Side-chain changes in a minibinder against a PemK/MazF family toxin

The starting design was a 94-residue helical minibinder, modelled against a bacterial toxin of the type II toxin-antitoxin PemK/MazF family. All structures and binding effects described here were computed, and none was measured.

Target sequence: MPIPKRGEIWLADLGFAAKTRPVLILNTPFSDSDYALYTVVPHTTSTRNSAFMVTLSVTGLKPGSFNIQGLTAVSPTVFIRKLGKLQPNQMELIEISVKKMAWVPVIFCVIRNSI

Starting binder sequence: SELMRELKRFKKGLEDGDAKKAKLRAKIQAIRDSGDVSADALAEIESLQNQIQEIIDGQNNTAVALLDRMEAGGVDPALFNAFKSAVRALEALN

Computed backbone of the complex, before any changes:
Amino acid sequence: MPIPKRGEIWLADLGFAAKTRPVLILNTPFSDSDYALYTVVPHTTSTRNSAFMVTLSVTGLKPGSFNIQGLTAVSPTVFIRKLGKLQPNQMELIEISVKKMAWVPVIFCVIRNSI
Amino acid sequence: SELMRELKRFKKGLEDGDAKKAKLRAKIQAIRDSGDVSADALAEIESLQNQIQEIIDGQNNTAVALLDRMEAGGVDPALFNAFKSAVRALEALN
Repeated sequence: MPIPKRGEIWLADLGFAAKTRPVLILNTPFSDSDYALYTVVPHTTSTRNSAFMVTLSVTGLKPGSFNIQGLTAVSPTVFIRKLGKLQPNQMELIEISVKKMAWVPVIFCVIRNSI
Repeated sequence: SELMRELKRFKKGLEDGDAKKAKLRAKIQAIRDSGDVSADALAEIESLQNQIQEIIDGQNNTAVALLDRMEAGGVDPALFNAFKSAVRALEALN
């Protein structure tokens, strides 16, 4: 059984309400002592005007965006098949957006509580 | 300074958006508290949720623009502390 790797795009069954959709694998390889969970970012064709909707052209995917705010942990049992892989420059755009998302609550906290 | 003026505008925009979101959330809560599960009620909740999301997206987009300005010198805890100091200095001038 192939093991999903960081930067790969897999079709995943995310359950009833979340539908079956492409997901991007974010996590690095883990040891036996780690949780057996994958950190993934879902792809959507329903793009919003948000800094956290990363629109990329990926061969084999419908026009759409990776929804950074939909970042979640999933069991390896949800993966159906590999669809492709992001190029390194595309992966960098995803990683930058994830970092910025982690900082936004800090910015809000400082503004709300310090000014 | 120019950064401090931008932070003041951001604070006002954030507060205005927070107030609008609170009003929209109160409307959603009132519908849920009423127990109305009709198609019209569910559609109104969805419309209110979409309005909240647009406000959130705008607030996030502005925060990212501020982060982009701060990252001109790289992402650094010292830069974050300089940001906090600038905010405190503004408060002291009130």

Binder helices 1 and 2 formed most of the interface. Their Phe10, Leu14, Ala63 and Leu67, with Phe83 from helix 3, covered a hydrophobic helical surface of the target that included Val104, Ile107, Phe108 and Ile111. Helix 2 also ran along the target loop from Arg48 to Phe52. Binder Asp18, Asp57 and Asp68 formed salt bridges with target Arg112, Arg48 and Lys100, respectively. Each mutant was made from, and compared with, the best design up to that point, termed the template.

(1) Arg5Met seemed not to matter for predicted binding. Neither arginine nor methionine at this helix 1 position kept in contact with the target, so the lost charge had no evident partner there. The template was unchanged.

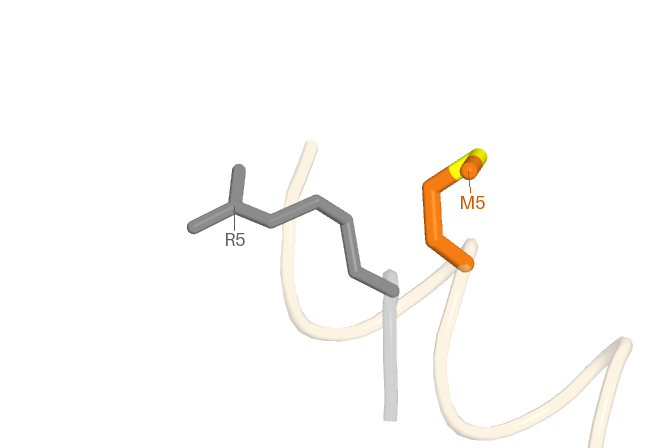
Arg5Met, with the old side chain in gray and the new in orange; target residues, blue in these close-ups, are too distant to appear here. The close-ups each come from a single predicted structure, whose polar contacts are dashed; the description keeps to bonds found in a majority of the models.

(2) Carrying Asp57Ser, the binder was predicted to bind worse than the template. In helix 2, Asp57 had paired with target Arg48 and rested against Ser50, whereas the short, neutral serine only grazed Asn49. Binder Asn61 also lost its hydrogen bond to the Asn49 backbone, suggesting that the salt bridge helped hold the loop in register. The change was dropped.

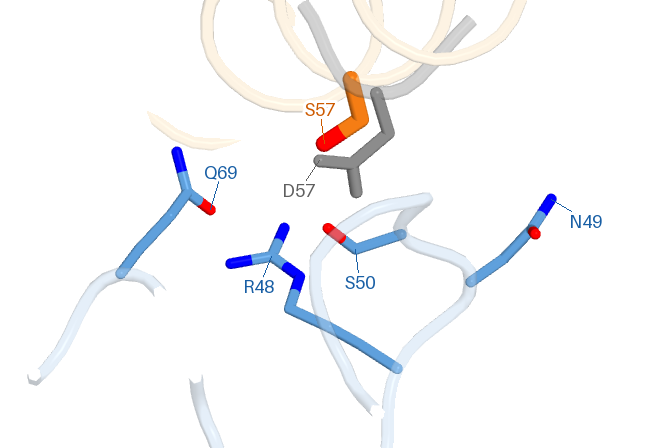
Asp57Ser with target Arg48, Asn49, Ser50 and Gln69.

(3) Relative to the template, Leu90Ile made the modelled interaction neither stronger nor weaker. This helix 3 position had no persistent target contact with either residue, and the exchange preserved size and hydrophobicity. Leu90 was retained.

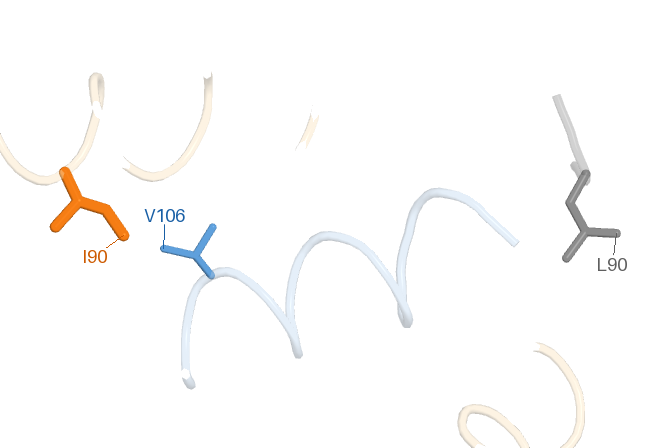
Leu90Ile near target Val106, with the old binder laid onto the new pose.

(4) For Asn61Ile, the computed binding outlook was negative. Asn61, in helix 2, had hydrogen-bonded to the backbone of target Asn49 and Ala51 and touched Ser50. Isoleucine still met Asn49 and Ala51, but its nonpolar side chain could not replace those bonds, a likely cause of the decline. Binder Phe10 also lost contact with target Phe108, and the mutant was set aside.

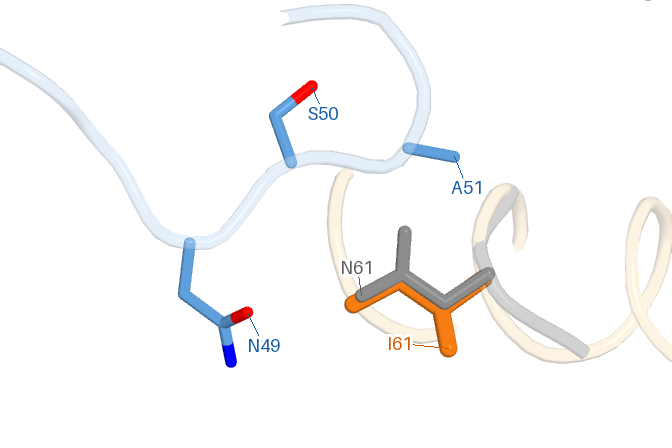
Asn61Ile with target Asn49, Ser50 and Ala51.

(5) Asn60Ile counted as a large loss for predicted binding. Asn60, in helix 2, had lain against target Phe52. The mutant could not be placed reliably on the target, leaving no new contacts to interpret. The site may have suited the shape and polarity of asparagine despite its aromatic neighbour, and Asn60 stayed.

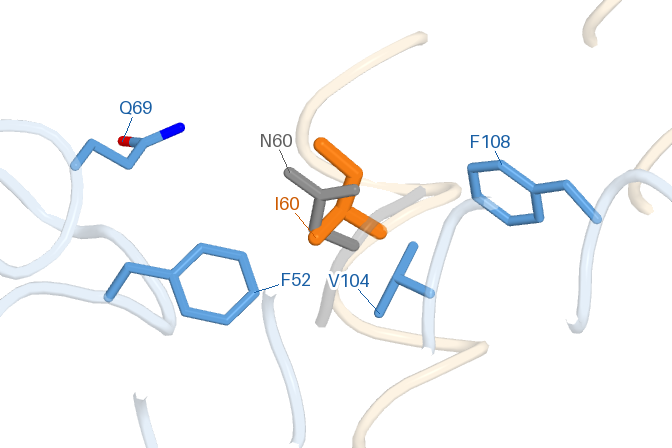
Asn60Ile with target Phe52, Gln69, Val104 and Phe108.

(6) Gln53Asp appeared to hurt binding in the model. Gln53 had reached from helix 2 to lie along target Arg48, which the shorter aspartate scarcely met. Although the charges were complementary, no salt bridge formed, so reach probably mattered more than charge here. Glutamine was kept.

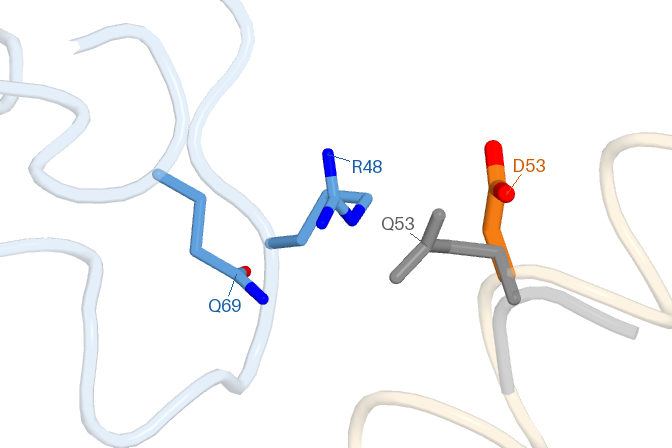
Gln53Asp with target Arg48 and Gln69.

(7) With Lys11Asp, the binder was expected to bind far worse than the template, and its position on the target became uncertain. Lys11, in helix 1, had contacted target Ile111 and Ile115 and hydrogen-bonded to the Ile115 backbone. Aspartate has neither the long aliphatic stem nor the donor group of lysine, which could account for the loss. The change was discarded.

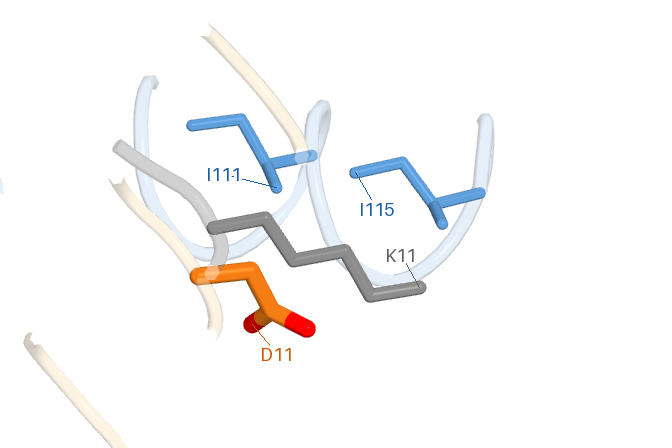
Lys11Asp with target Ile111 and Ile115.

(8) Compared with the template, Asp68Gln made the predicted interaction much weaker. Asp68, in helix 2, had formed a salt bridge with target Lys100, and no dependable binding arrangement emerged for the mutant. Glutamine is polar but neutral, so the negative charge was probably important. The template stood.

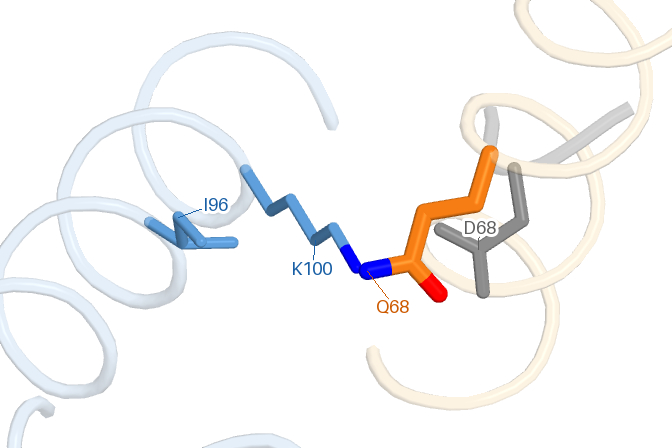
Asp68Gln with target Ile96 and Lys100, the mutant laid onto the earlier design's pose.

(9) The computed outlook for Ile56Glu was positive. Neither residue at this helix 2 position held a lasting contact with the target, so the contacts did not explain the gain. An added negative charge near the helix 2 residues facing target Arg48 may have helped, but no new pairing was seen. This mutant became the template.

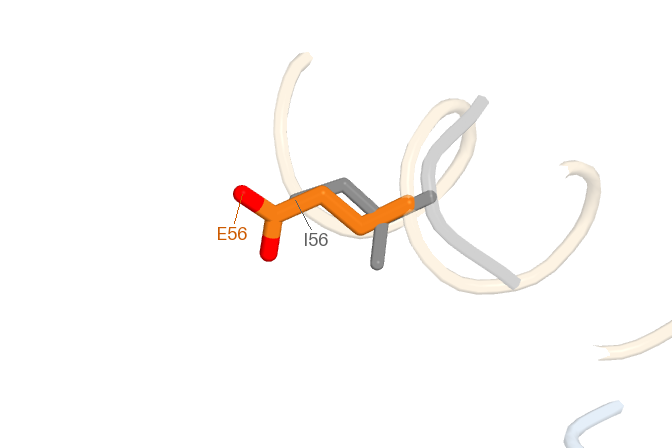
Ile56Glu, with no target residue close enough to be drawn.

(10) Glu6Trp/Ile52Val rated as an improvement in predicted binding. Position 6 in helix 1 and position 52 in helix 2 made no sustained target contact before or after. Binder Ala63 gained a contact with target Ile107, perhaps through a small shift in how the helices sat. The effect could not be assigned to either change, and both joined Glu56 in the template.

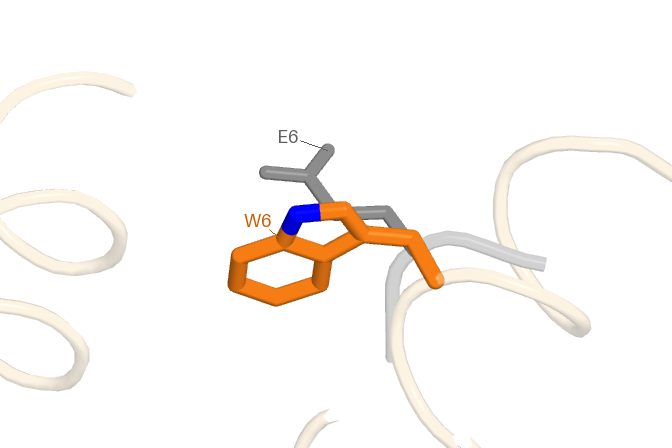
Glu6Trp, with no target residue within drawing range.

(11) Lys8Glu/Asn60Ser seemed to impair modelled binding. Lys8, in helix 1, had brushed target Ile115, a contact glutamate lacked, while Ser60 still touched Phe52 as asparagine had. Binder Leu7 lost Ile115, Lys11 lost its contact with Arg112, and Lys21 came close to the like-charged Arg112. These shifts suggested poorer seating of helix 1, although either change could have been responsible. Neither was kept.

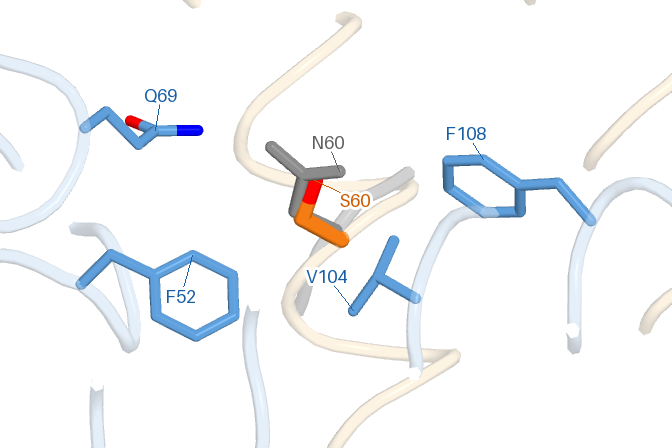
Asn60Ser with target Phe52, Gln69, Val104 and Phe108.

(12) Bearing Phe10Met/Val87Ala, the binder was predicted to bind less well than the template. Phe10 had spanned target Ile107, Phe108 and Ile111, whereas methionine reached only Ile111. In helix 3, alanine lost the marginal contact of Val87 with target Val110. Binder Leu7 and Lys11 both left Ile115, while Leu7, Leu66 and Phe83 gained contacts with target Ser114, Ile111 and Trp103, respectively. Thinner coverage of the hydrophobic surface was a plausible cause, but the changes were not separated. Both were dropped.

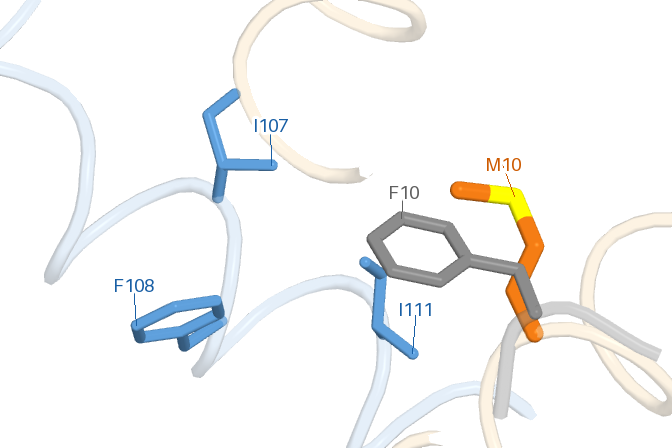
Phe10Met with target Ile107, Phe108 and Ile111.

(13) Against the template, Asp57Lys/Ala86Thr greatly weakened the computed interaction, and no trustworthy placement was obtained. Ala86, in helix 3, had only skimmed target Val110, whereas Asp57 had paired with Arg48. Lysine would put a positive charge beside that arginine. This fitted the decline with Asp57Ser, although a contribution from Thr86 could not be excluded. The pair was rejected.

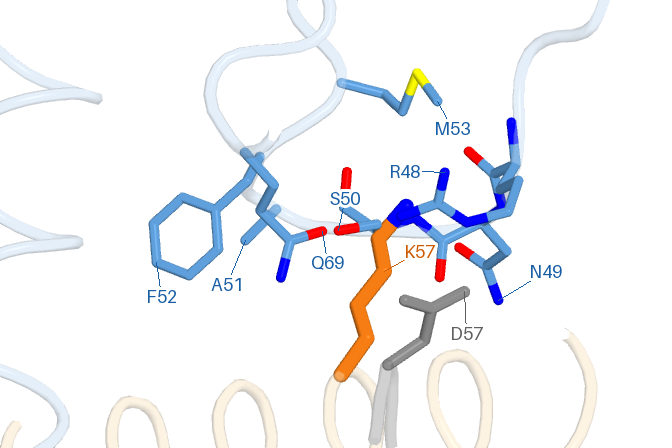
Asp57Lys with target Arg48, Asn49, Ser50, Ala51 and Phe52, the mutant laid onto the earlier design's pose.

(14) For Asn61Tyr, the predicted outlook was strongly negative. Tyrosine contacted target Asn49, Ser50 and Ala51, and hydrogen-bonded to Asn49 and the Ser50 backbone. However, the original bonds to the Asn49 and Ala51 backbone were gone, as with isoleucine. The loop appeared to favor that particular geometry over hydrogen bonding in general, and Asn61 remained.

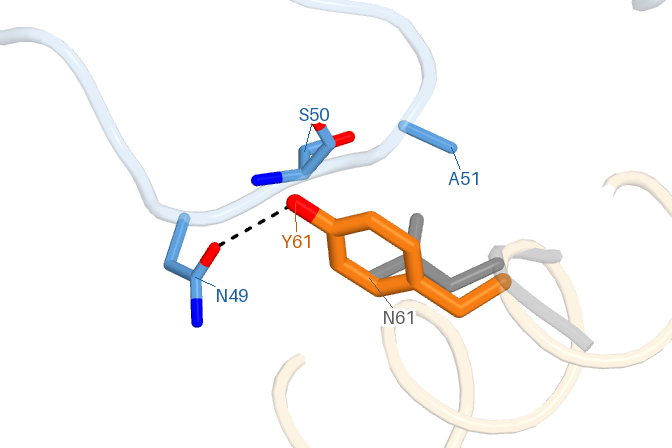
Asn61Tyr with target Asn49, Ser50 and Ala51.

(15) Leu14Ala/Leu67His ranked as a major setback for predicted binding, with the bound arrangement left unresolved. Leu14 in helix 1 had covered target Phe108, Ile111 and Arg112, and Leu67 in helix 2 had covered Lys100, Trp103 and Ile107. Alanine would leave a gap, and histidine would bring polarity to a largely nonpolar surface. Either or both could explain the result, and both leucines were retained.

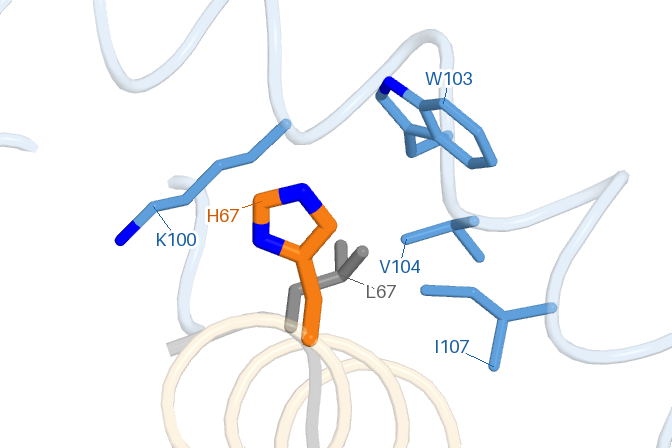
Leu67His with target Lys100, Trp103, Val104 and Ile107.

(16) Leu90Trp appeared to damage computed binding severely. In this template, Leu90 rested against target Val110, but the mutant could not be positioned with any certainty. Since the similarly sized isoleucine had been tolerated in an earlier template, the bulky indole probably crowded the target helix or the binder's own core. The change was not adopted.

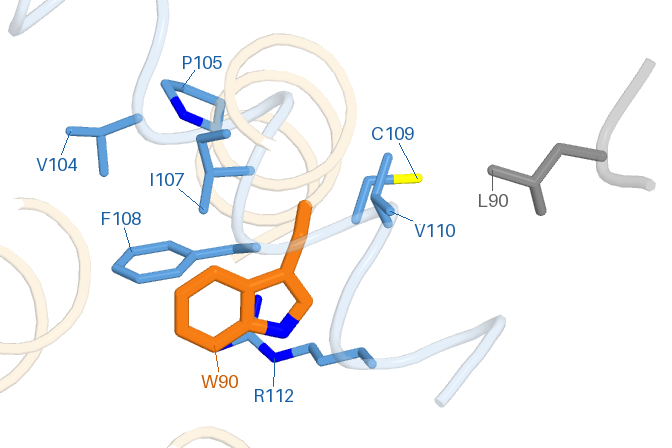
Leu90Trp with target Val104, Ile107, Phe108 and Val110, the mutant laid onto the earlier design's pose.

(17) Carrying Asn61Gln, the binder was expected to bind much worse than the template. Glutamine kept the amide but extended it by a methylene group, and it touched only target Ala51, without the backbone hydrogen bonds. Elsewhere, binder Lys11 and Ala63 lost contact with Arg112 and Ile107, respectively, Lys21 approached Arg112, and Leu66 met Ile111. Together with the isoleucine and tyrosine mutants, this suggested a need for both the amide and the length of asparagine, which was kept.

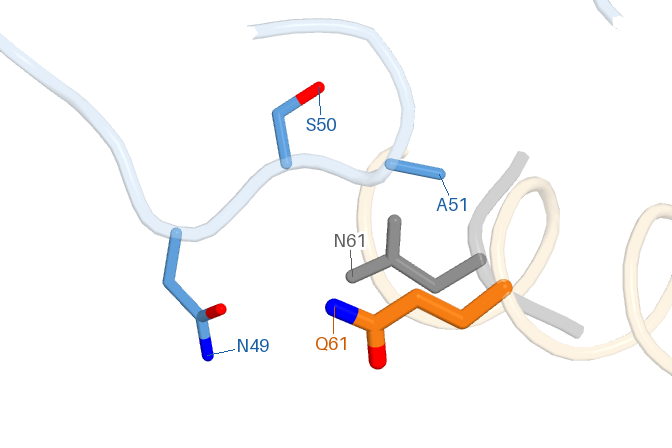
Asn61Gln with target Asn49, Ser50 and Ala51.

(18) Relative to the template, Arg69Trp made the predicted interaction much stronger. Neither residue at this helix 2 position engaged the target consistently, and binder Phe10 and Leu67 both lost contact with target Ile107, so the contacts did not account for the gain. Removing a positive charge next to Asp68, the partner of target Lys100, or altering the binder's internal packing might have contributed. The change was carried forward.

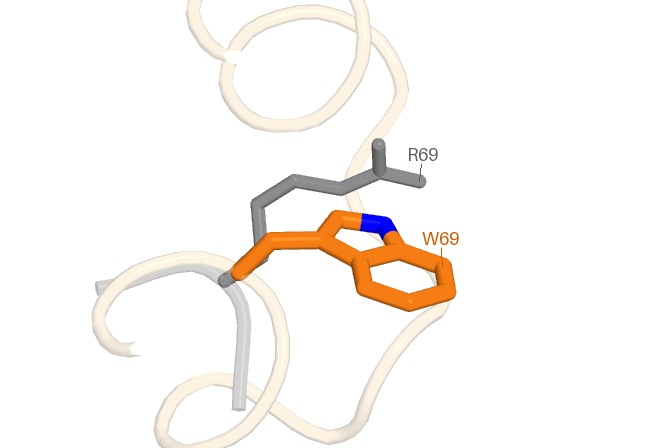
Arg69Trp, with no target residue near enough to be shown.

The best design was Glu6Trp/Ile52Val/Ile56Glu/Arg69Trp. It was predicted to bind far better than the starting design, and its interface was modelled with confidence.

Final binder sequence: SELMRWLKRFKKGLEDGDAKKAKLRAKIQAIRDSGDVSADALAEIESLQNQVQEIEDGQNNTAVALLDWMEAGGVDPALFNAFKSAVRALEALN

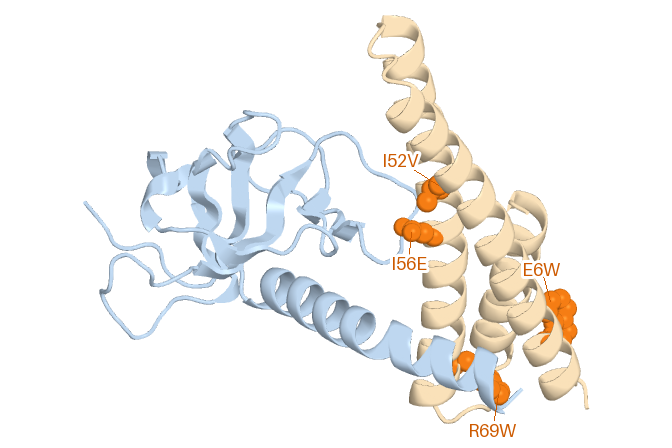
The final complex, with the target in pale blue, the binder in pale orange and the side chains that differ from the start as orange spheres.

On the target's hydrophobic helical surface, the predictions favored substantial nonpolar side chains: binder Phe10 and Leu14 against Phe108 and Ile111, and Leu67 along Lys100. These were varied only in double mutants, so their individual weights remained uncertain. Ala63 fitted against target Val104, Ile107 and Phe108, while the long, hydrogen-bonding Lys11 reached Ile111, Arg112 and Ile115.

At the target loop, the predictions favored asparagine at binder position 61 for the Asn49 and Ala51 backbone, asparagine at 60 beside Phe52, and the reach of glutamine at 53 along Arg48. Aspartates at 57 and 68 were preferred opposite target Arg48 and Lys100, and Asp18, which was not varied, paired with Arg112.

The predictions argued against neutralizing or reversing the tested salt bridges, replacing Asn61 even with glutamine, placing aspartate at 11 or 53, or introducing isoleucine at 60 or tryptophan at 90. They favored keeping the contacting side chains intact, since every computed gain came from positions with no lasting target contact of their own.